Our target is a PadR-family transcriptional regulator from Exiguobacterium, possibly just one domain of it. The site we care about is a largely helical surface, where tyrosines and aliphatic side chains lie beside a lysine-rich loop.

Here is the target sequence: MPRNDTIELGELTDSMFYILLALTEPRHGYLIMQFVEELTAGRMQIGPASMYTIIKKLVAAGLIHPLDGDGKKKSYLITDAGRDLLRDDVKRRQAIVEDARFILEGEGHV

And here is the nanobody we start from: QVQLVESGGGLVQPGGSLRLSCVDSRSGVDADLSNWYRQAPGKERELVAALIDGVETDYADSVKGRFTISRDNAKNTVYLQMRDLKPEDTAVYYCNLVVVRDDDDDPWGQGTQVTVSS

Predicted starting complex, target first:
């Protein structure tokens, strides 16, 4: 079963998720990569090309926007739509984790 | 139309140096990401160097210490300075510049040939 574009389905890939988290504050590209690596204690390392591919997709989807139009280092910031999608994806991830815990730990969350 | 012009390639002996240039006719606007790739015959294109946000650099292990990516802000040009060239550096070198607000694709130029003849 093919899955082509998780943004259109209301789902975020892990990389998109963490980039949106980084952009809850204004950051330029290198700072986004540093933030994600630091937040995840090295579990997630996004390369520059992958990051900019994702940034272009997120801008095109209206989930983030560039802040500086003068042509210097651009910072990006999440939009209201981006924040809503991020919150919905957190709920989706929470439900997935709870389902797994129920099965793996048995009834009662112990 | 978007045009990337790579130049500076040529034939060089092992141990020699070349400086490649990349100019984007679209603008004097700094690219968010500047890349140099290379493609040897029969191989896939590989990343050689990246200039991130105009200041941070990243290099393939095979070229670290020998190649330097840089930008001349006055000329709006991205360079790849190649030193201590080896036969395995023989390839067509391509520049790729990413501008996030640009709604066009990120085009490839025709490339510039570097040949290191032993």
């Amino acid at each position: 079963m093919p899955r082509n574009d998780t943004i259109e389905l209301g789902e975020l890939t892990d990389s998109m998720f963490y980039i949106l988290l980084a952009l809850t504050e204004p950051r330029h590209g290198y700072l986004i990569m540093q933030f994600v690596e630091e937040l995840t204690a090295g579990r997630m390392q996004i390369g520059p090309a992958s990051m900019y591919t994702i940034i272009k997709k997120l801008v095109a989807a209206g989930l983030i926007h560039p802040l500086d139009g003068d042509g210097k280092k651009k910072s990006y910031l999440i939009t209201d739509a981006g924040r809503d999608l991020l919150r919905d994806d957190v709920k989706r991830r929470q439900a997935i984790v709870e389902d797994a815990r129920f099965i793996l730990e048995g009834e009662g969350h112990v | 139309q978007v045009q990337l012009v790579e130049s500076g390639g040529g034939l060089v002996q092992p141990g020699g140096s070349l400086r490649l240039s990349c100019v984007d006719s679209r603008s004097g606007v700094d690219a968010d990401l500047s890349n140099w790739y290379r493609q040897a015959p029969g191989k896939e294109r590989e990343l050689v160097a990246a200039l991130i946000d105009g200041v941070e650099t990243d290099y393939a292990d095979s070229v670290k210490g020998r190649f330097t990516i840089s930008r001349d802000n006055a000329k709006n040009t991205v360079y790849l300075q190649m030193r201590d060239l080896k036969p395995e550096d023989t390839a067509v070198y391509y520049c790729n510049l990413v501008v996030v607000r640009d709604d066009d694709d990120d085009p490839w130029g025709q490339g510039t040939q570097v040949t290191v003849s032993s």

Residues are numbered sequentially along each chain, without an antibody scheme. Every structure and every effect on binding here is computed, and none is measured.

In the starting model, the binder's CDR1 lies against target Pro48, Ala49 and Tyr52, its CDR2 reaches target Tyr30 and Lys73, and its CDR3 covers the area around target Ile55 and Lys56. Each step mutates the parent, meaning the best binder design so far.

We begin with D53F in CDR2. The aspartate hydrogen-bonds to target His28 and Tyr52 and to the backbone of Gly29 and Tyr30, and it leans on Lys73. The modelled interaction gets much weaker, with no reliable placement of the binder. Phenylalanine cannot make those hydrogen bonds, and it is probably too bulky for this polar corner.

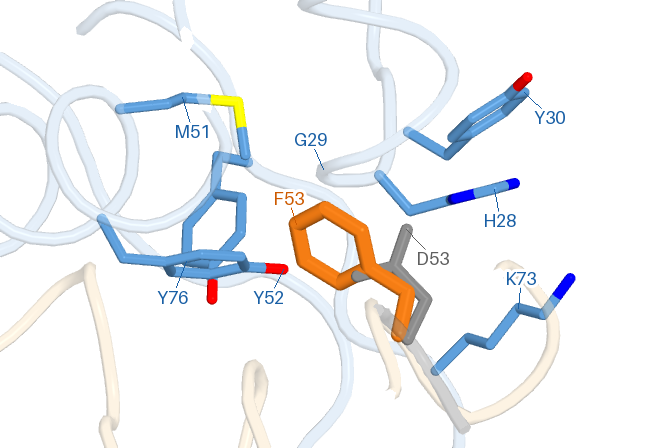
D53F laid onto the parent's pose, with the old side chain gray, the new one orange, and target residues including His28, Tyr30 and Tyr52 blue. Here and below, any dashes link polar atoms that lie close in one sampled model; a bond that most other predictions lack is treated as absent in the text.

Next is D30T in CDR1, where the aspartate only grazes target Gly71. The prediction is essentially unchanged, so we keep the parent. Threonine finds no lasting partner, and binder Asp53 loses its packing against target Lys73. Position 30 seems to contribute little.

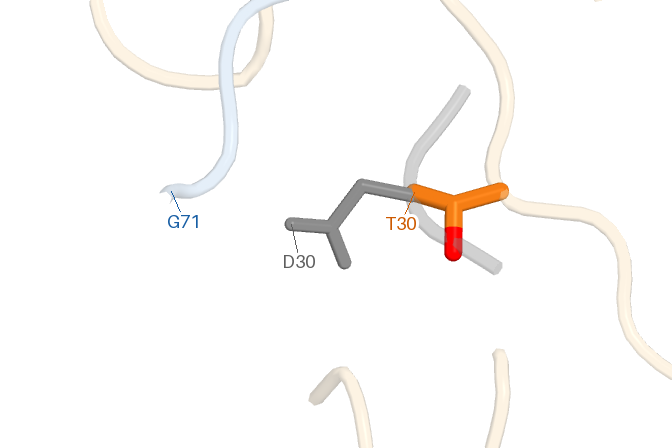
D30T beside target Gly71.

Now take L33P+V99I. Leu33 in CDR1 rests on target Pro48, Ala49 and Tyr52, while Val99 in CDR3 just brushes target Lys56. The pair comes out far behind in the prediction, and its pose is too uncertain to read. Proline may distort CDR1 while removing leucine's packing, but we cannot separate the two mutations.

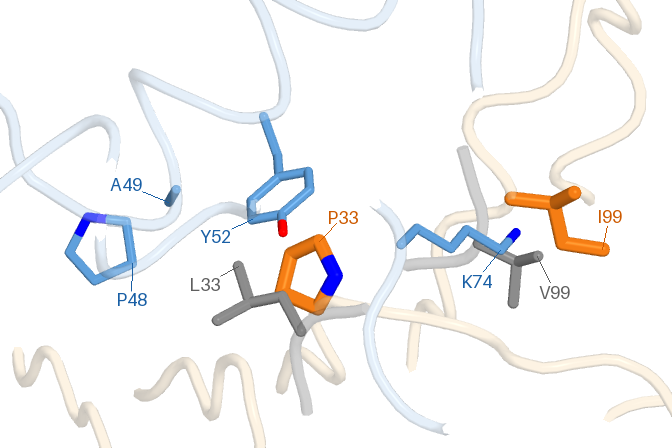
L33P+V99I, with target Pro48, Ala49, Tyr52 and Lys74.

Staying in CDR1, we try D32L. This aspartate lies against target Tyr52 and forms a salt bridge with target Lys74. The mutation is expected to hurt badly, and no dependable pose emerges. Leucine is roughly similar in shape but uncharged, so the likely cost is the salt bridge.

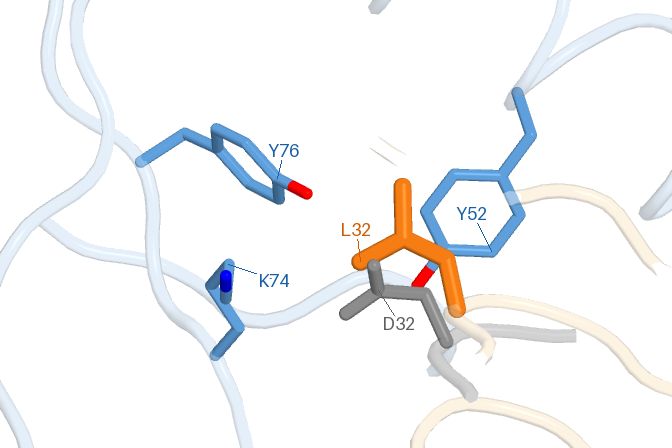
D32L near target Tyr52, Lys74 and Tyr76.

Over in CDR3, V100T changes a valine nestled among target Tyr52, Ile55, Lys56, Val59 and Tyr76. The variant underperforms in silico, and its contacts are uncertain. Threonine trades a methyl group for a hydroxyl, which presumably sits poorly in such greasy surroundings.

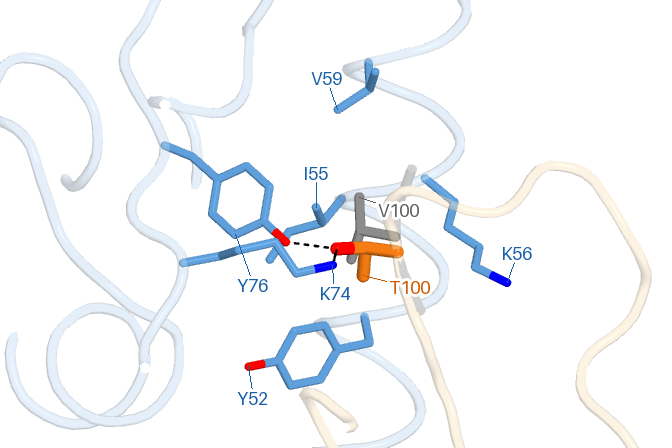
V100T among target Tyr52, Ile55, Val59 and Tyr76.

What about L33F? The CDR1 leucine, remember, touches target Pro48, Ala49 and Tyr52. The modelled interaction gets weaker. Yet phenylalanine keeps the same partners, and binder Val99 gains a backbone hydrogen bond to target Lys56, so the contacts alone do not explain the result.

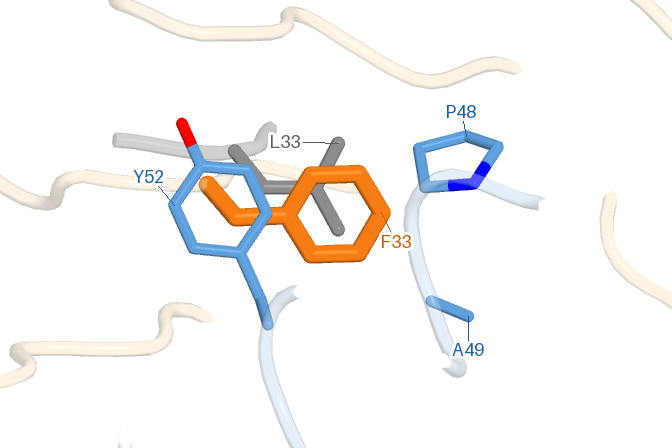
L33F against target Pro48, Ala49 and Tyr52.

We turn to I52M in CDR2, where isoleucine sits against target Tyr30, Met33 and Pro48. This one comes out ahead in the prediction and becomes the parent. Methionine keeps those neighbours and also reaches target Tyr52. Binder Ala50 and Asp58 now meet target Pro48, and binder Glu56 forms a salt bridge with target Lys73. In exchange, binder Leu33 leaves target Ala49, and binder Asp53 loses its hydrogen bonds to target His28 and Gly29. A flexible, unbranched chain may let CDR2 settle more comfortably on this surface.

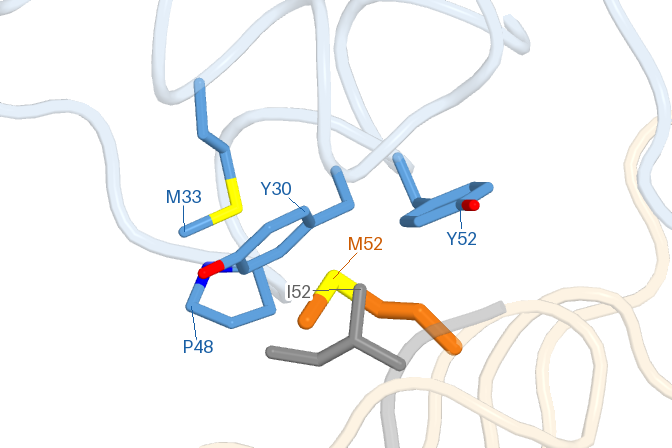
I52M with target Tyr30, Met33, Pro48 and Tyr52.

On that parent we try D53W, replacing an aspartate that rests against target Lys73. It underperforms severely in silico, leaving no trustworthy pose. As with phenylalanine, a large ring probably fits badly where a small acid was.

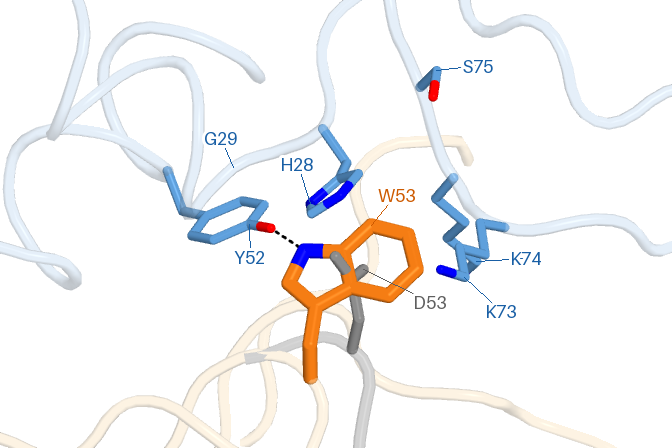
D53W near target His28, Tyr52, Lys73 and Lys74.

The following step is R101K in CDR3. The arginine touches target Pro66 and makes a salt bridge with target Asp68. Variant and parent come out about level in the prediction, and the parent stays. Lysine holds neither contact, which suggests that the arginine's interactions are worth little overall.

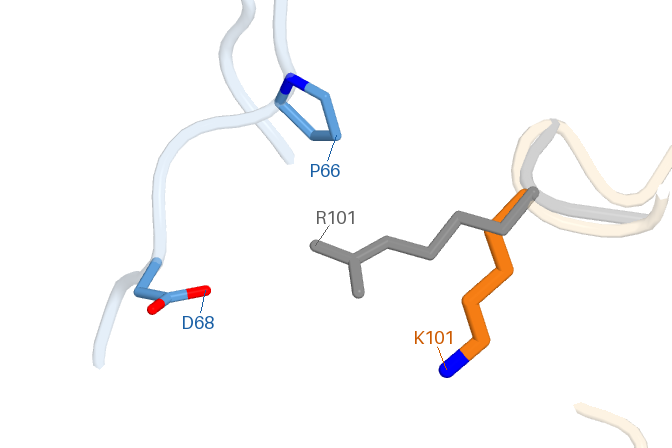
R101K with target Pro66 and Asp68.

Now consider D32S+E56R. Binder Asp32 contacts target Tyr52 and pairs with Lys74, while binder Glu56, in CDR2, contacts target Tyr30 and pairs with Lys73. The modelled interaction becomes far weaker, and the binder cannot be placed with confidence. Removing both acids and bringing a positive charge toward the lysines is a plausible cause, though we cannot apportion the blame.

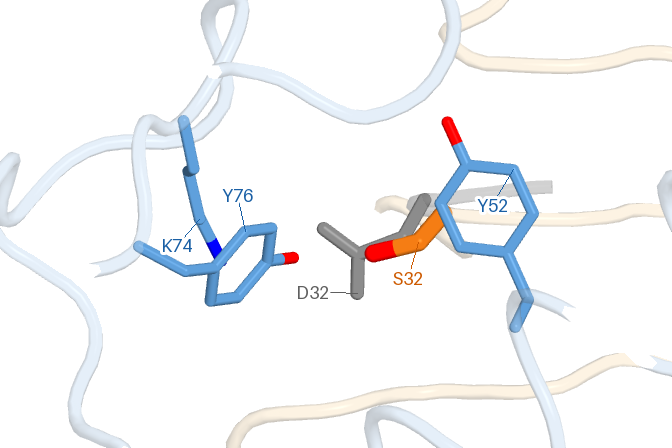
The D32S mutation of this pair, with target Tyr52, Lys74 and Tyr76.

Another pair is E56D+R101Q. Again, binder Glu56 meets target Tyr30 and Lys73, and binder Arg101 meets target Pro66 and Asp68. This variant outperforms the parent in silico, so both mutations carry forward. Asp56 preserves the packing and the salt bridge, while Gln101 keeps only the Pro66 contact. Framework Leu47 now reaches target Pro48, and binder Asp53 hydrogen-bonds to the backbone of target Lys74. The shorter acid may draw CDR2 closer, but neither mutation is tested alone.

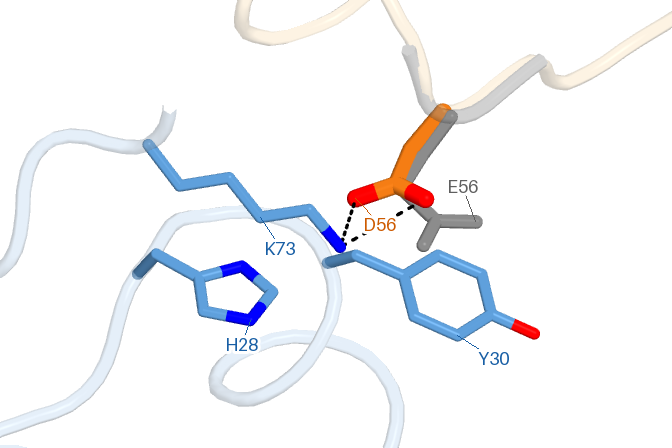
The E56D mutation of this pair, with target His28, Tyr30 and Lys73.

Back in CDR1, N35M replaces an asparagine that hardly reaches target Ala49. The mutation is expected to help, and it joins the parent. Methionine now packs against that alanine, with the other contacts unchanged. The longer, nonpolar chain probably fills space that asparagine leaves open.

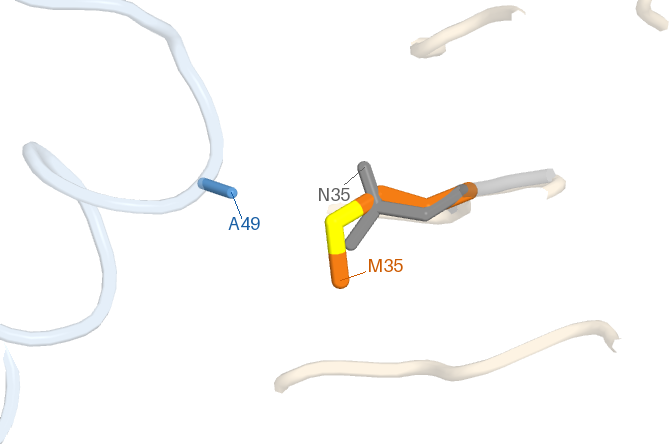
N35M beside target Ala49.

Then comes D53T. In the current parent, this aspartate leans on target Lys73 and hydrogen-bonds to the backbone of Lys74. The variant falls far behind in the prediction. Threonine still touches Lys73, but the hydrogen bond is gone, and binder Met52 loses target Tyr30. Being small and polar is apparently not enough here, and the carboxylate itself seems to matter.

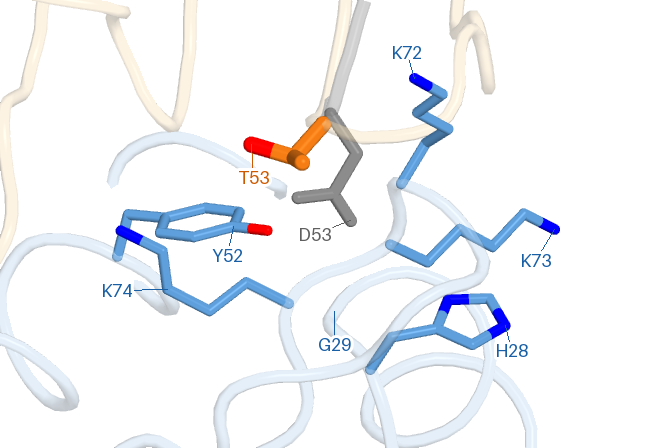
D53T near target Tyr52, Lys72, Lys73 and Lys74.

With V100E we revisit the CDR3 valine, now surrounded by target Tyr52, Ile55, Val59 and Tyr76. This is expected to hurt a great deal, and the model settles on no clear pose. Burying a charge generally costs more than burying a hydroxyl, which would fit the milder loss with threonine.

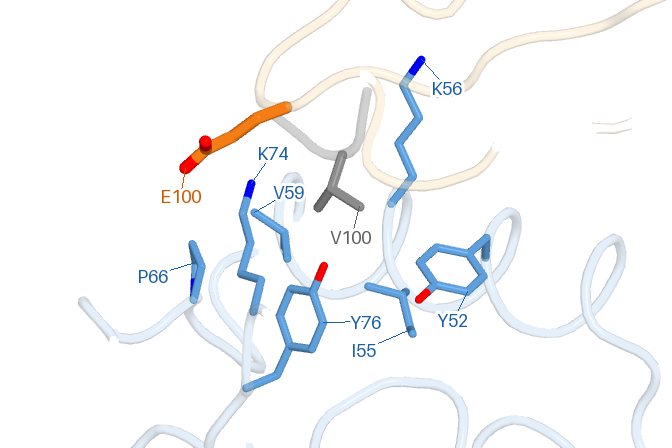
V100E laid onto the parent's pose, among target Tyr52, Ile55, Val59 and Tyr76.

L33F now returns in a different setting, where the leucine touches target Pro48 and Tyr52. It underperforms by a wide margin in silico. The ring adds target Ala49, binder Asp53 gains a hydrogen bond to target Tyr52, and binder Val99 and Asp106 engage target Lys56. However, binder Ala50 and Asp58 leave target Pro48, and Asp53 loses the backbone of target Lys74. The bulkier ring may shift the binder at CDR2's expense, so new contacts need not mean progress.

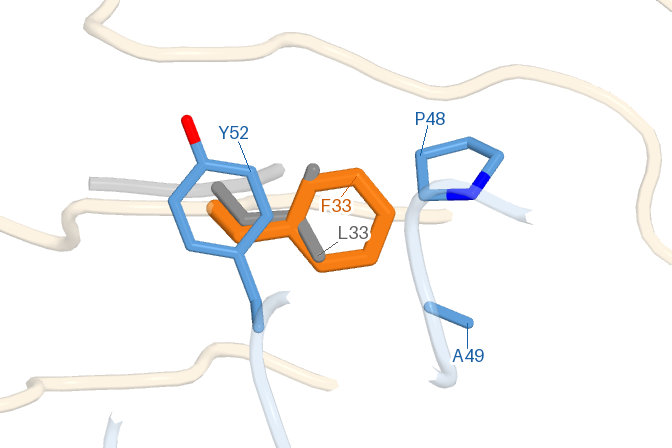
L33F in the updated parent, with target Pro48, Ala49 and Tyr52.

We also try V100M, again at the valine facing target Tyr52, Ile55, Val59 and Tyr76. The modelled interaction weakens. Methionine touches only target Ile55 and Lys56. Binder Val99 gains a backbone hydrogen bond to that lysine, but binder Met52 and Asp58 lose target Pro48, and binder Asp53 loses its bond to target Lys74. This patch seems to need valine's compact shape as well as its greasiness.

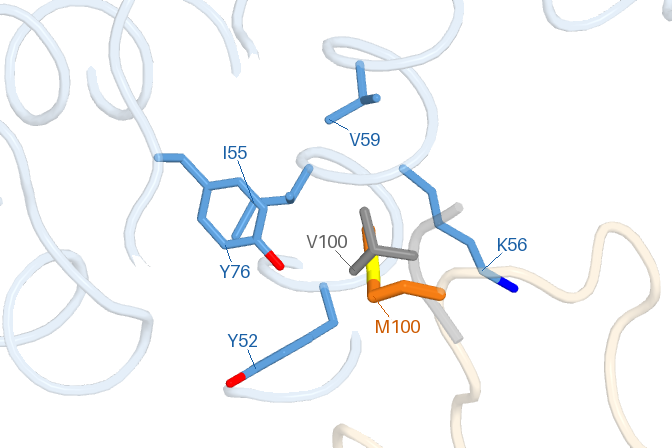
V100M among target Tyr52, Ile55, Lys56, Val59 and Tyr76.

That leaves N35M+I52M+E56D+R101Q as the best design. It comes out far ahead of the start in the prediction, with a confidently modelled interface.

Here is its sequence: QVQLVESGGGLVQPGGSLRLSCVDSRSGVDADLSMWYRQAPGKERELVAALMDGVDTDYADSVKGRFTISRDNAKNTVYLQMRDLKPEDTAVYYCNLVVVQDDDDDPWGQGTQVTVSS

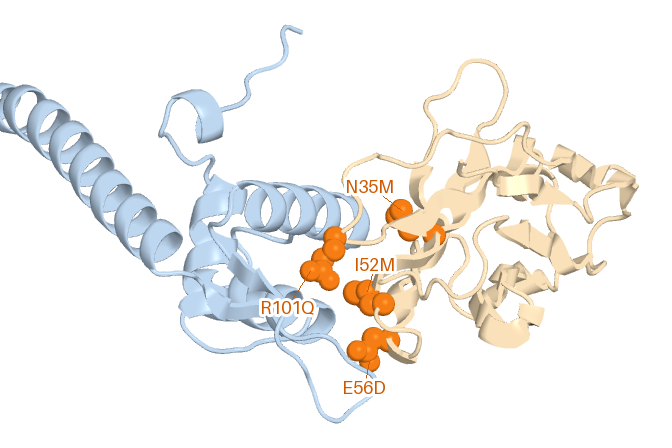
The whole final complex, with the target pale blue, the binder pale orange, and the side chains that differ from the start as orange spheres.

So what does this target want from a binder? The predictions favor nonpolar side chains of well-matched shape: Met52 across target Tyr30, Met33, Pro48 and Tyr52, Leu33 on target Pro48 and Tyr52, Met35 on target Ala49, and compact Val100 among target Tyr52, Ile55, Val59 and Tyr76. They also favor acids facing the target's Lys73 and Lys74, with binder Asp32 and Asp56 making salt bridges and binder Asp53 holding the loop's backbone.

Binder positions 30 and 101 look more forgiving. What the predictions warn against is an aromatic ring at 33 or 53, a polar or longer side chain at 100, and the loss of the acids beside those lysines.